Student: The target is a Rieske (2Fe-2S) protein from Sphingomonas vulcanisoli: MSNAFQEAWISVAAVGDVIEEKPTVAKVDEAEIAIFKIDGEYFAISNVCTHVWAPLSRGRRDGFVIACPLHWGLFDIRDGSCQGGPVDVDLASYDVRVVDERIEVRLRN

The starting design is an 88-residue minibinder: GKEYKELVKKYKEFLKLAKNSKSLAEAEMYMAELKDSLDDEQQDVLFKIKVKAMKKVKKKKSDEDKLESFVKFLEKADVELEKKYLNQ

Predicted complex (target, then binder):
């Protein structure tokens, strides 16, 4: 619990800018993060497919499932877990909270 | 409908090729060819079928295990695609 990035909350977007129709992409240090609003709740996962570096924000989505636009690997938006081949390495997922109308994420490596 | 019949035919030919593949890269090549052969509506249907077939995947160490895992997922998707046609 002593690593500052593991404990730090970082403001990444205004609540009003994050919509249900499409994810919001934010860059924090070297991480590219896709922020999803689904049924009024917020989720944050890496925007970079673990198999290729293609942006997941451009993939097809159904509920909590996002597909890589290049290889159609499936991931669960809620925790970054792989949900079918050919991918088998989970995305990084991030804790999310709302403070003072801002979306904050907590990075982890 | 007729749209699903064509998709089912293309998917089954793809599945035969994927099952006979000798590497994950070869199977992925056939998947890319299938994708390129589908229009946007067909791709959307297949995507939603794959969502129904999905299951959490454990990290694999070898190409052979990755290929086996991928083929098993593709076979589950085939079952879900056939279920959709049971109402035909």
């Amino acid at each position: 619990m002593s690593n500052a990035f593991q404990e730090a909350w970082i403001s990444v977007a205004a609540v009003g800018d994050v919509i249900e129709e499409k994810p919001t992409v934010a860059k924090v240090d070297e991480a590219e993060i896709a922020i999803f609003k689904i049924d009024g709740e917020y989720f944050a996962i890496s925007n970079v497919c673990t198999h290729v570096w293609a942006p997941l924000s451009r993939g097809r989505r159904d509920g909590f499932v996002i597909a890589c636009p290049l290889h159609w690997g499936l991931f669960d938006i809620r925790d970054g877990s792989c949900q079918g081949g050919p991918v088998d390495v989970d995305l990084a997922s991030y804790d999310v909270r709302v403070v003072d109308e801002r979306i904050e994420v907590r990075l982890r490596n | 409908g007729k749209e699903y019949k064509e998709l089912v035919k293309k998917y089954k030919e793809f599945l035969k090729l994927a099952k006979n593949s000798k590497s994950l890269a070869e199977a992925e090549m056939y998947m890319a060819e299938l994708k390129d052969s589908l229009d946007d509506e067909q791709q959307d249907v297949l995507f939603k079928i794959k969502v129904k077939a999905m299951k959490k995947v454990k990290k694999k160490k070898s190409d052979e295990d990755k290929l086996e895992s991928f083929v098993k997922f593709l076979e589950k998707a085939d079952v879900e695609l056939e279920k959709k046609y049971l109402n035909q």

How does it sit?

Tutor: Every structure and binding effect we discuss is computed, with nothing measured. Binder helix 3 lies across the target's strands: Asp40, Gln43 and Asp44 engage target Arg60, while Phe47, Val51 and Met54 cover a patch including target Val65, Ala67 and Leu74. Helices 2 and 3 both meet target Trp72, and helix 4 reaches the loop around target Gly85.

Student: Is p.Lys48Pro in the binder a good idea or a bad idea?

Tutor: A bad idea; predicted binding drops sharply. Binder Lys48 only grazes target Asp62, yet the mutant cannot be placed reliably. Proline lacks a backbone amide hydrogen and probably disrupts helix 3.

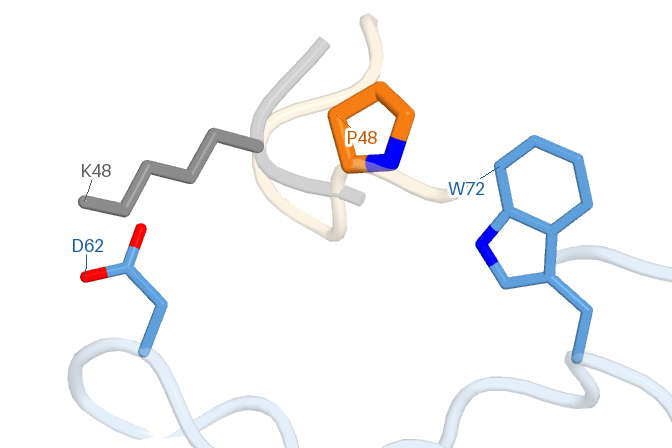
Binder p.Lys48Pro near target Asp62 and Trp72, with the old side chain gray, the new one orange and target residues blue. Each close-up shows one of several predicted models, with close polar atoms joined by dashes; the text counts only contacts that most of the models share.

Student: Before I order p.Phe47Ala, does it hurt binding?

Tutor: Yes, predicted binding suffers badly. Binder Phe47 rests against target Arg60, Arg61, Asp62, Ala67 and Leu74, and with alanine no convincing complex emerges. A methyl group is presumably too small to cover that surface.

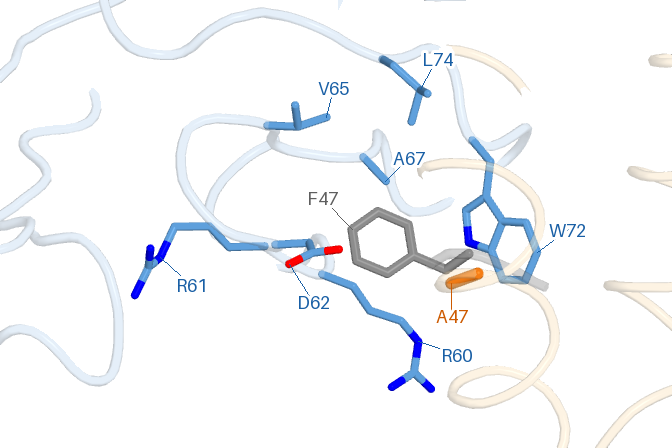
Binder p.Phe47Ala with target Arg60, Ala67 and Leu74.

Student: What would you anticipate from p.Phe47Pro?

Tutor: A steep predicted decline, with no dependable binding position. Proline removes the same ring and probably distorts the helix too.

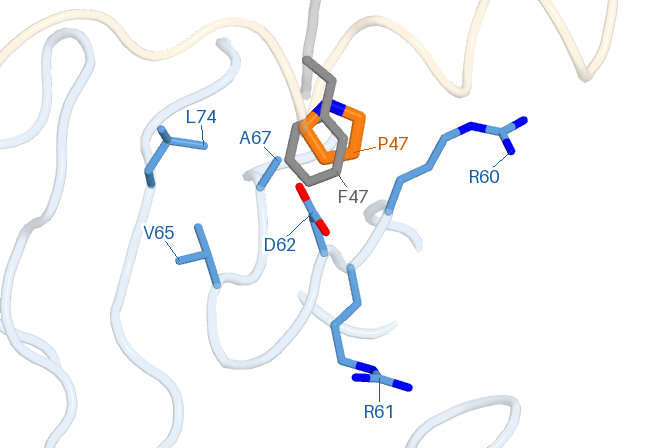
Binder p.Phe47Pro with target Arg60, Asp62 and Leu74.

Student: I need something at least as good as the starting design. Does p.Lys58Arg clear that bar?

Tutor: Yes, it is predicted to surpass it, and becomes the current lead. Binder Lys58 hardly reaches target Asp88, whereas Arg58 lies against target Gln83 and hydrogen-bonds to its side chain and backbone. Arginine's branched tip offers several donors, which may explain the gain. The binder also shifts: its Glu28 trades target Pro86 for Gly85, and its Phe47 gains target Trp72 as its Met31 loses it.

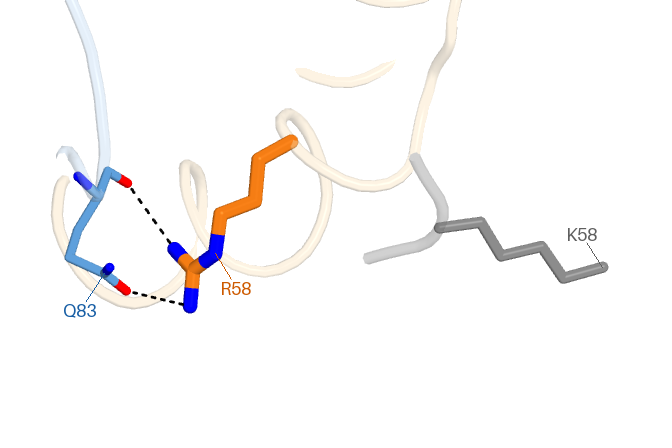
Binder p.Lys58Arg with target Gln83, the old binder laid onto the new pose.

Student: And p.Val51Asn, good idea or bad?

Tutor: Bad; modelled binding falls far below the current lead. Binder Val51 lightly brushes target Asp62, Val65 and Leu74. Asparagine contacts Val65 and adds a hydrogen bond to Asp62, but that may not repay stripping water from an amide beside nonpolar residues.

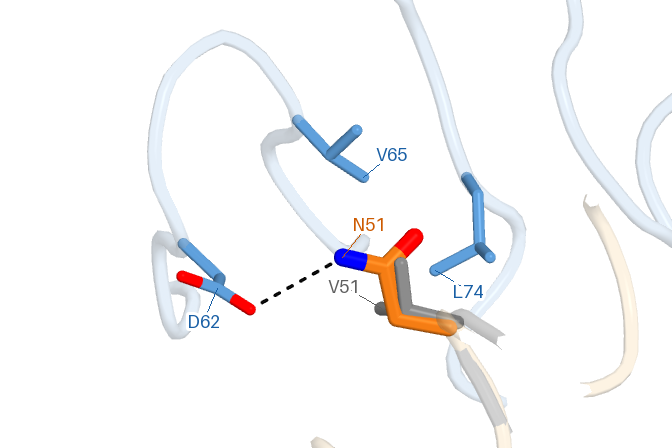
Binder p.Val51Asn with target Asp62, Val65 and Leu74.

Student: Before p.Ala32Met/p.Phe47Leu goes on the order sheet, does it hurt?

Tutor: No, it is predicted to help, and both mutations join Arg58 in the current lead. Binder Ala32 touches target His71, and the longer methionine reaches Trp72 as well. Binder Leu47 keeps the ring's contacts with target Arg60, Asp62, Ala67 and Trp72, giving up Arg61, while binder Lys48 gains a salt bridge to Asp62. Neither mutation can be credited separately.

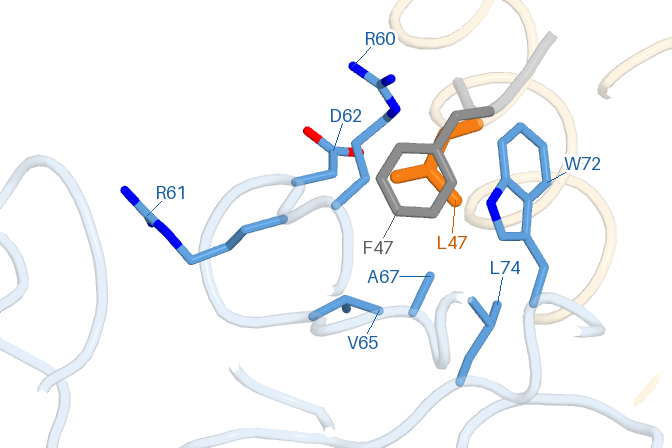
Binder p.Phe47Leu with target Arg60, Asp62, Ala67 and Trp72.

Student: What outcome would you expect from p.Val51Ala?

Tutor: A large decline in computed binding. Binder Val51 now nestles against target Val65 and Leu74, while alanine only skims Asp62 and Leu74. Together with the asparagine mutant, this suggests the position needs nonpolar bulk.

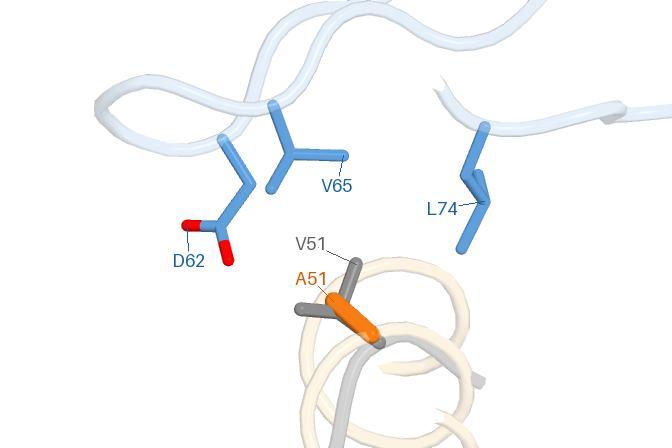
Binder p.Val51Ala with target Asp62, Val65 and Leu74.

Student: Does p.Lys35Arg at least match the current lead?

Tutor: Yes, it beats it in the predictions and is carried forward. In the design it replaces, binder Lys35 simply leans on target Trp72. Arginine keeps that contact and hydrogen-bonds to the backbone of target Pro69 and Leu70. Its broad guanidinium group probably suits the neighboring carbonyls of this loop.

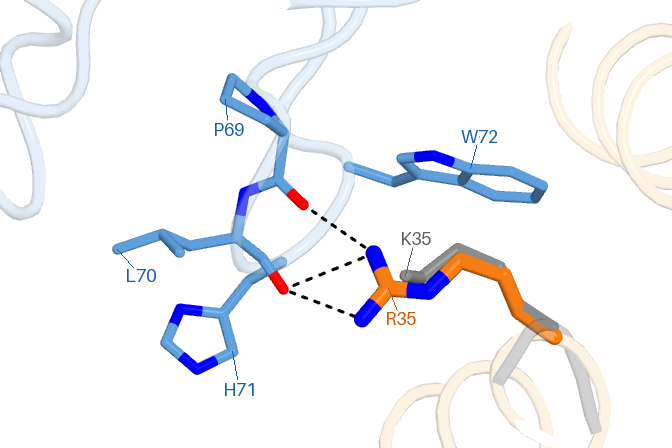
Binder p.Lys35Arg with target Pro69, Leu70 and Trp72.

Student: Is p.Glu28Met/p.Met54Gln a good idea?

Tutor: No; predicted binding drops. Binder residue 28 still touches target Gly85, and binder residue 54 still meets target Leu74 and Gly84, so the contacts don't explain the loss.

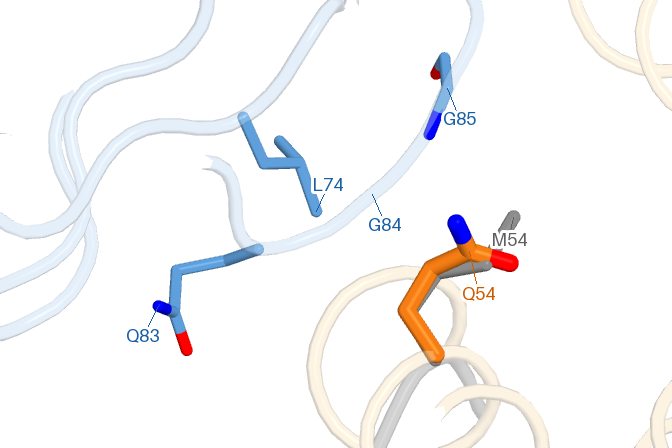
Binder p.Met54Gln with target Leu74, Gln83 and Gly84.

Student: Would I lose binding by ordering p.Asp44Glu/p.Leu47Met?

Tutor: Yes, it is expected to suffer greatly. Binder Glu44 preserves the salt bridge to target Arg60, while binder Met47 gains target Arg61 and loses Ala67. Longer, more flexible side chains may fit less snugly, but either mutation could be responsible.

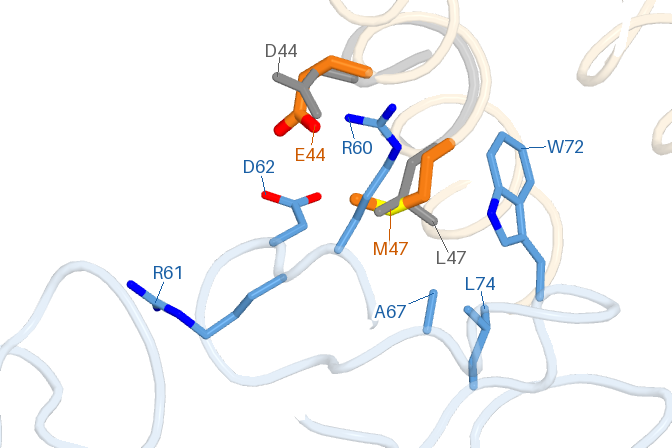
Binder p.Asp44Glu/p.Leu47Met with target Arg60, Arg61 and Ala67.

Student: What would you anticipate from p.Met54Gln alone?

Tutor: A large predicted decline. Binder residue 54 leaves target Leu74 and Gly84 to hydrogen-bond with Gln83. The binder shifts, its Glu28 gaining target His51 and His71, but its Met32 losing target Trp72 and its Leu47 losing target Ala67. Both Gln54 mutants do worse, suggesting that nonpolar methionine suits this patch better.

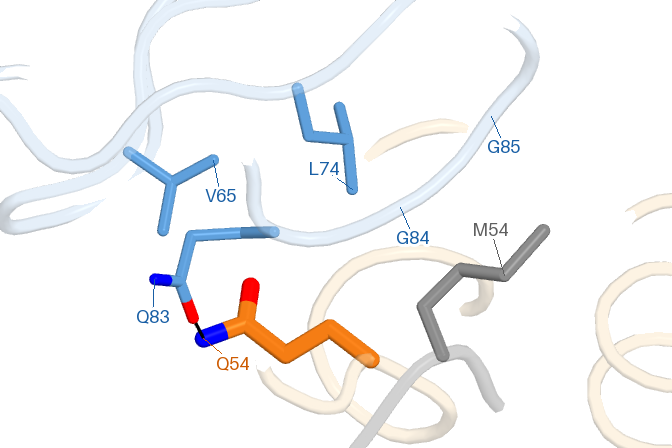
Binder p.Met54Gln with target Val65, Leu74, Gln83 and Gly84.

Student: With the current lead as the bar, does p.Arg35Ile/p.Arg58Lys clear it?

Tutor: No, modelled binding falls far short. Binder Ile35 still touches target Trp72, but its side chain cannot hydrogen-bond to Pro69 or Leu70. Binder Lys58 scarcely reaches target Gln83, and binder Met32 and Leu46 lose Trp72. Losing both arginines' hydrogen bonds is a likely cause, though each share is unknown.

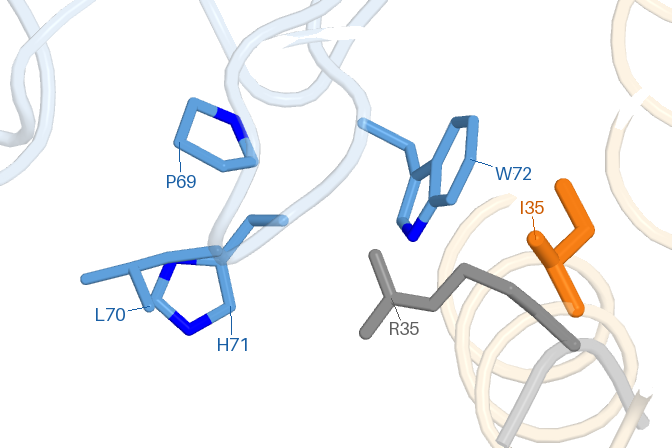
Binder p.Arg35Ile with target Pro69, Leu70 and Trp72.

Student: How about p.Glu28Val/p.Leu47Ile, good idea or bad?

Tutor: Bad; predicted binding plunges. Binder Glu28 meets target Gly85 and binder Leu47 sits by target Ala67 and Trp72, but the mutant's placement is too uncertain to read new contacts. Both replacements branch near the backbone, which may suit these helices poorly.

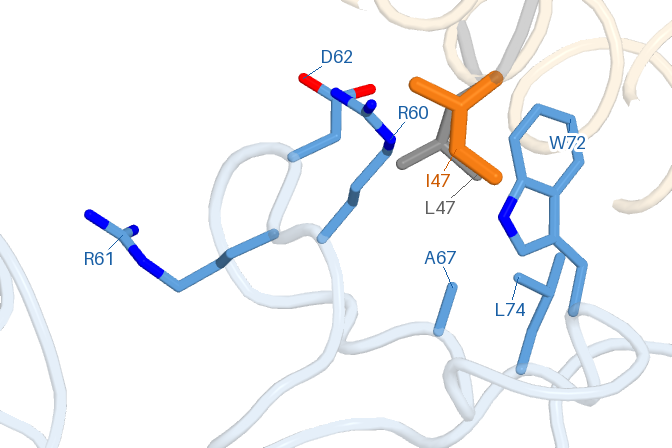
Binder p.Leu47Ile with target Arg60, Ala67 and Trp72.

Student: Before I order p.Tyr30Leu, does it do any harm?

Tutor: No, it is predicted to be essentially neutral. Neither side chain at binder position 30 makes lasting contact with the target. The current lead keeps tyrosine.

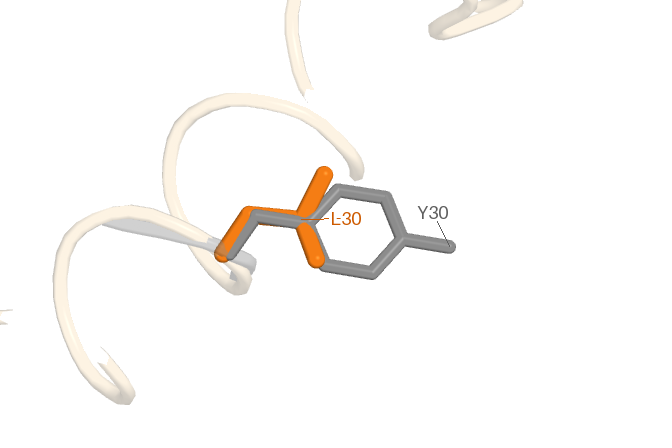
Binder p.Tyr30Leu, with no target residue close enough to be drawn.

Student: What would you expect of p.Gln43Leu?

Tutor: A severe decline in computed binding. Binder Gln43 hydrogen-bonds to target Arg60 and lies against both it and Trp72. The mutant finds no credible docking arrangement, perhaps because leucine cannot supply that bond.

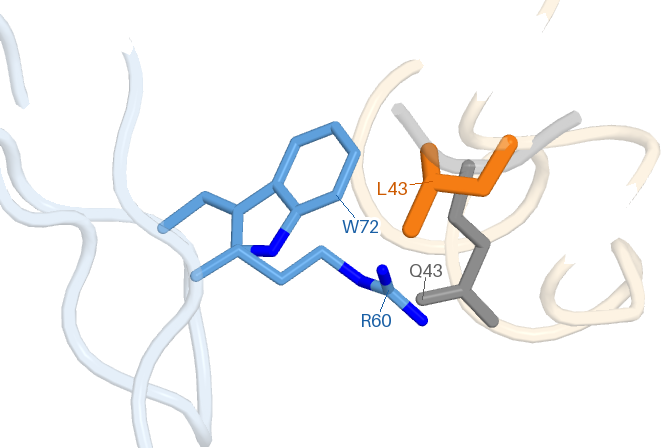
Binder p.Gln43Leu with target Arg60 and Trp72, the mutant laid onto the earlier design's pose.

Student: Is p.Leu47Tyr at least as good as the current lead?

Tutor: No, it is predicted to fall far short. Binder Leu47 fits among target Arg60, Asp62, Ala67 and Trp72, whereas tyrosine leaves the complex unresolved. Phenylalanine fits here in earlier designs, so the extra hydroxyl may be the problem, or the current lead may leave less room for a ring.

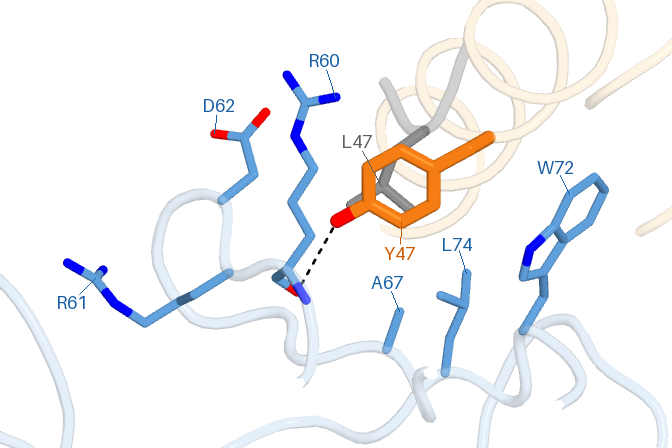
Binder p.Leu47Tyr with target Arg60, Asp62, Ala67 and Trp72.

Student: Which design is best overall?

Tutor: The one carrying p.Ala32Met/p.Lys35Arg/p.Phe47Leu/p.Lys58Arg, with a confidently modelled interface and far better predicted binding than the start: GKEYKELVKKYKEFLKLAKNSKSLAEAEMYMMELRDSLDDEQQDVLLKIKVKAMKKVRKKKSDEDKLESFVKFLEKADVELEKKYLNQ

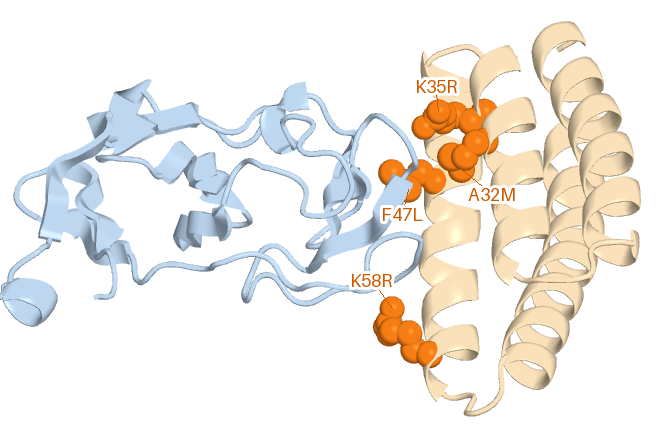
The final complex, target pale blue and binder pale orange, with side chains that differ from the start as orange spheres.

Student: So what does this target want from a binder?

Tutor: The predictions favor a nonpolar stripe on binder helix 3, with Leu47, Val51 and Met54 covering target Ala67, Val65 and Leu74. Leu47 gains its place only alongside binder Met32, which meets target His71 and Trp72.

Around that stripe they favor polar anchors: binder Arg35 for the backbone of target Pro69 and Leu70, binder Arg58 for target Gln83, and binder Gln43 for target Arg60. Binder Asp40 and Asp44 also pair with Arg60, though neither is mutated alone.

They disfavor proline at binder positions 47 and 48, alanine at 47 or 51, tyrosine at 47 and leucine at 43. They also disfavor polar amides at 51 or 54, even when these make a new hydrogen bond.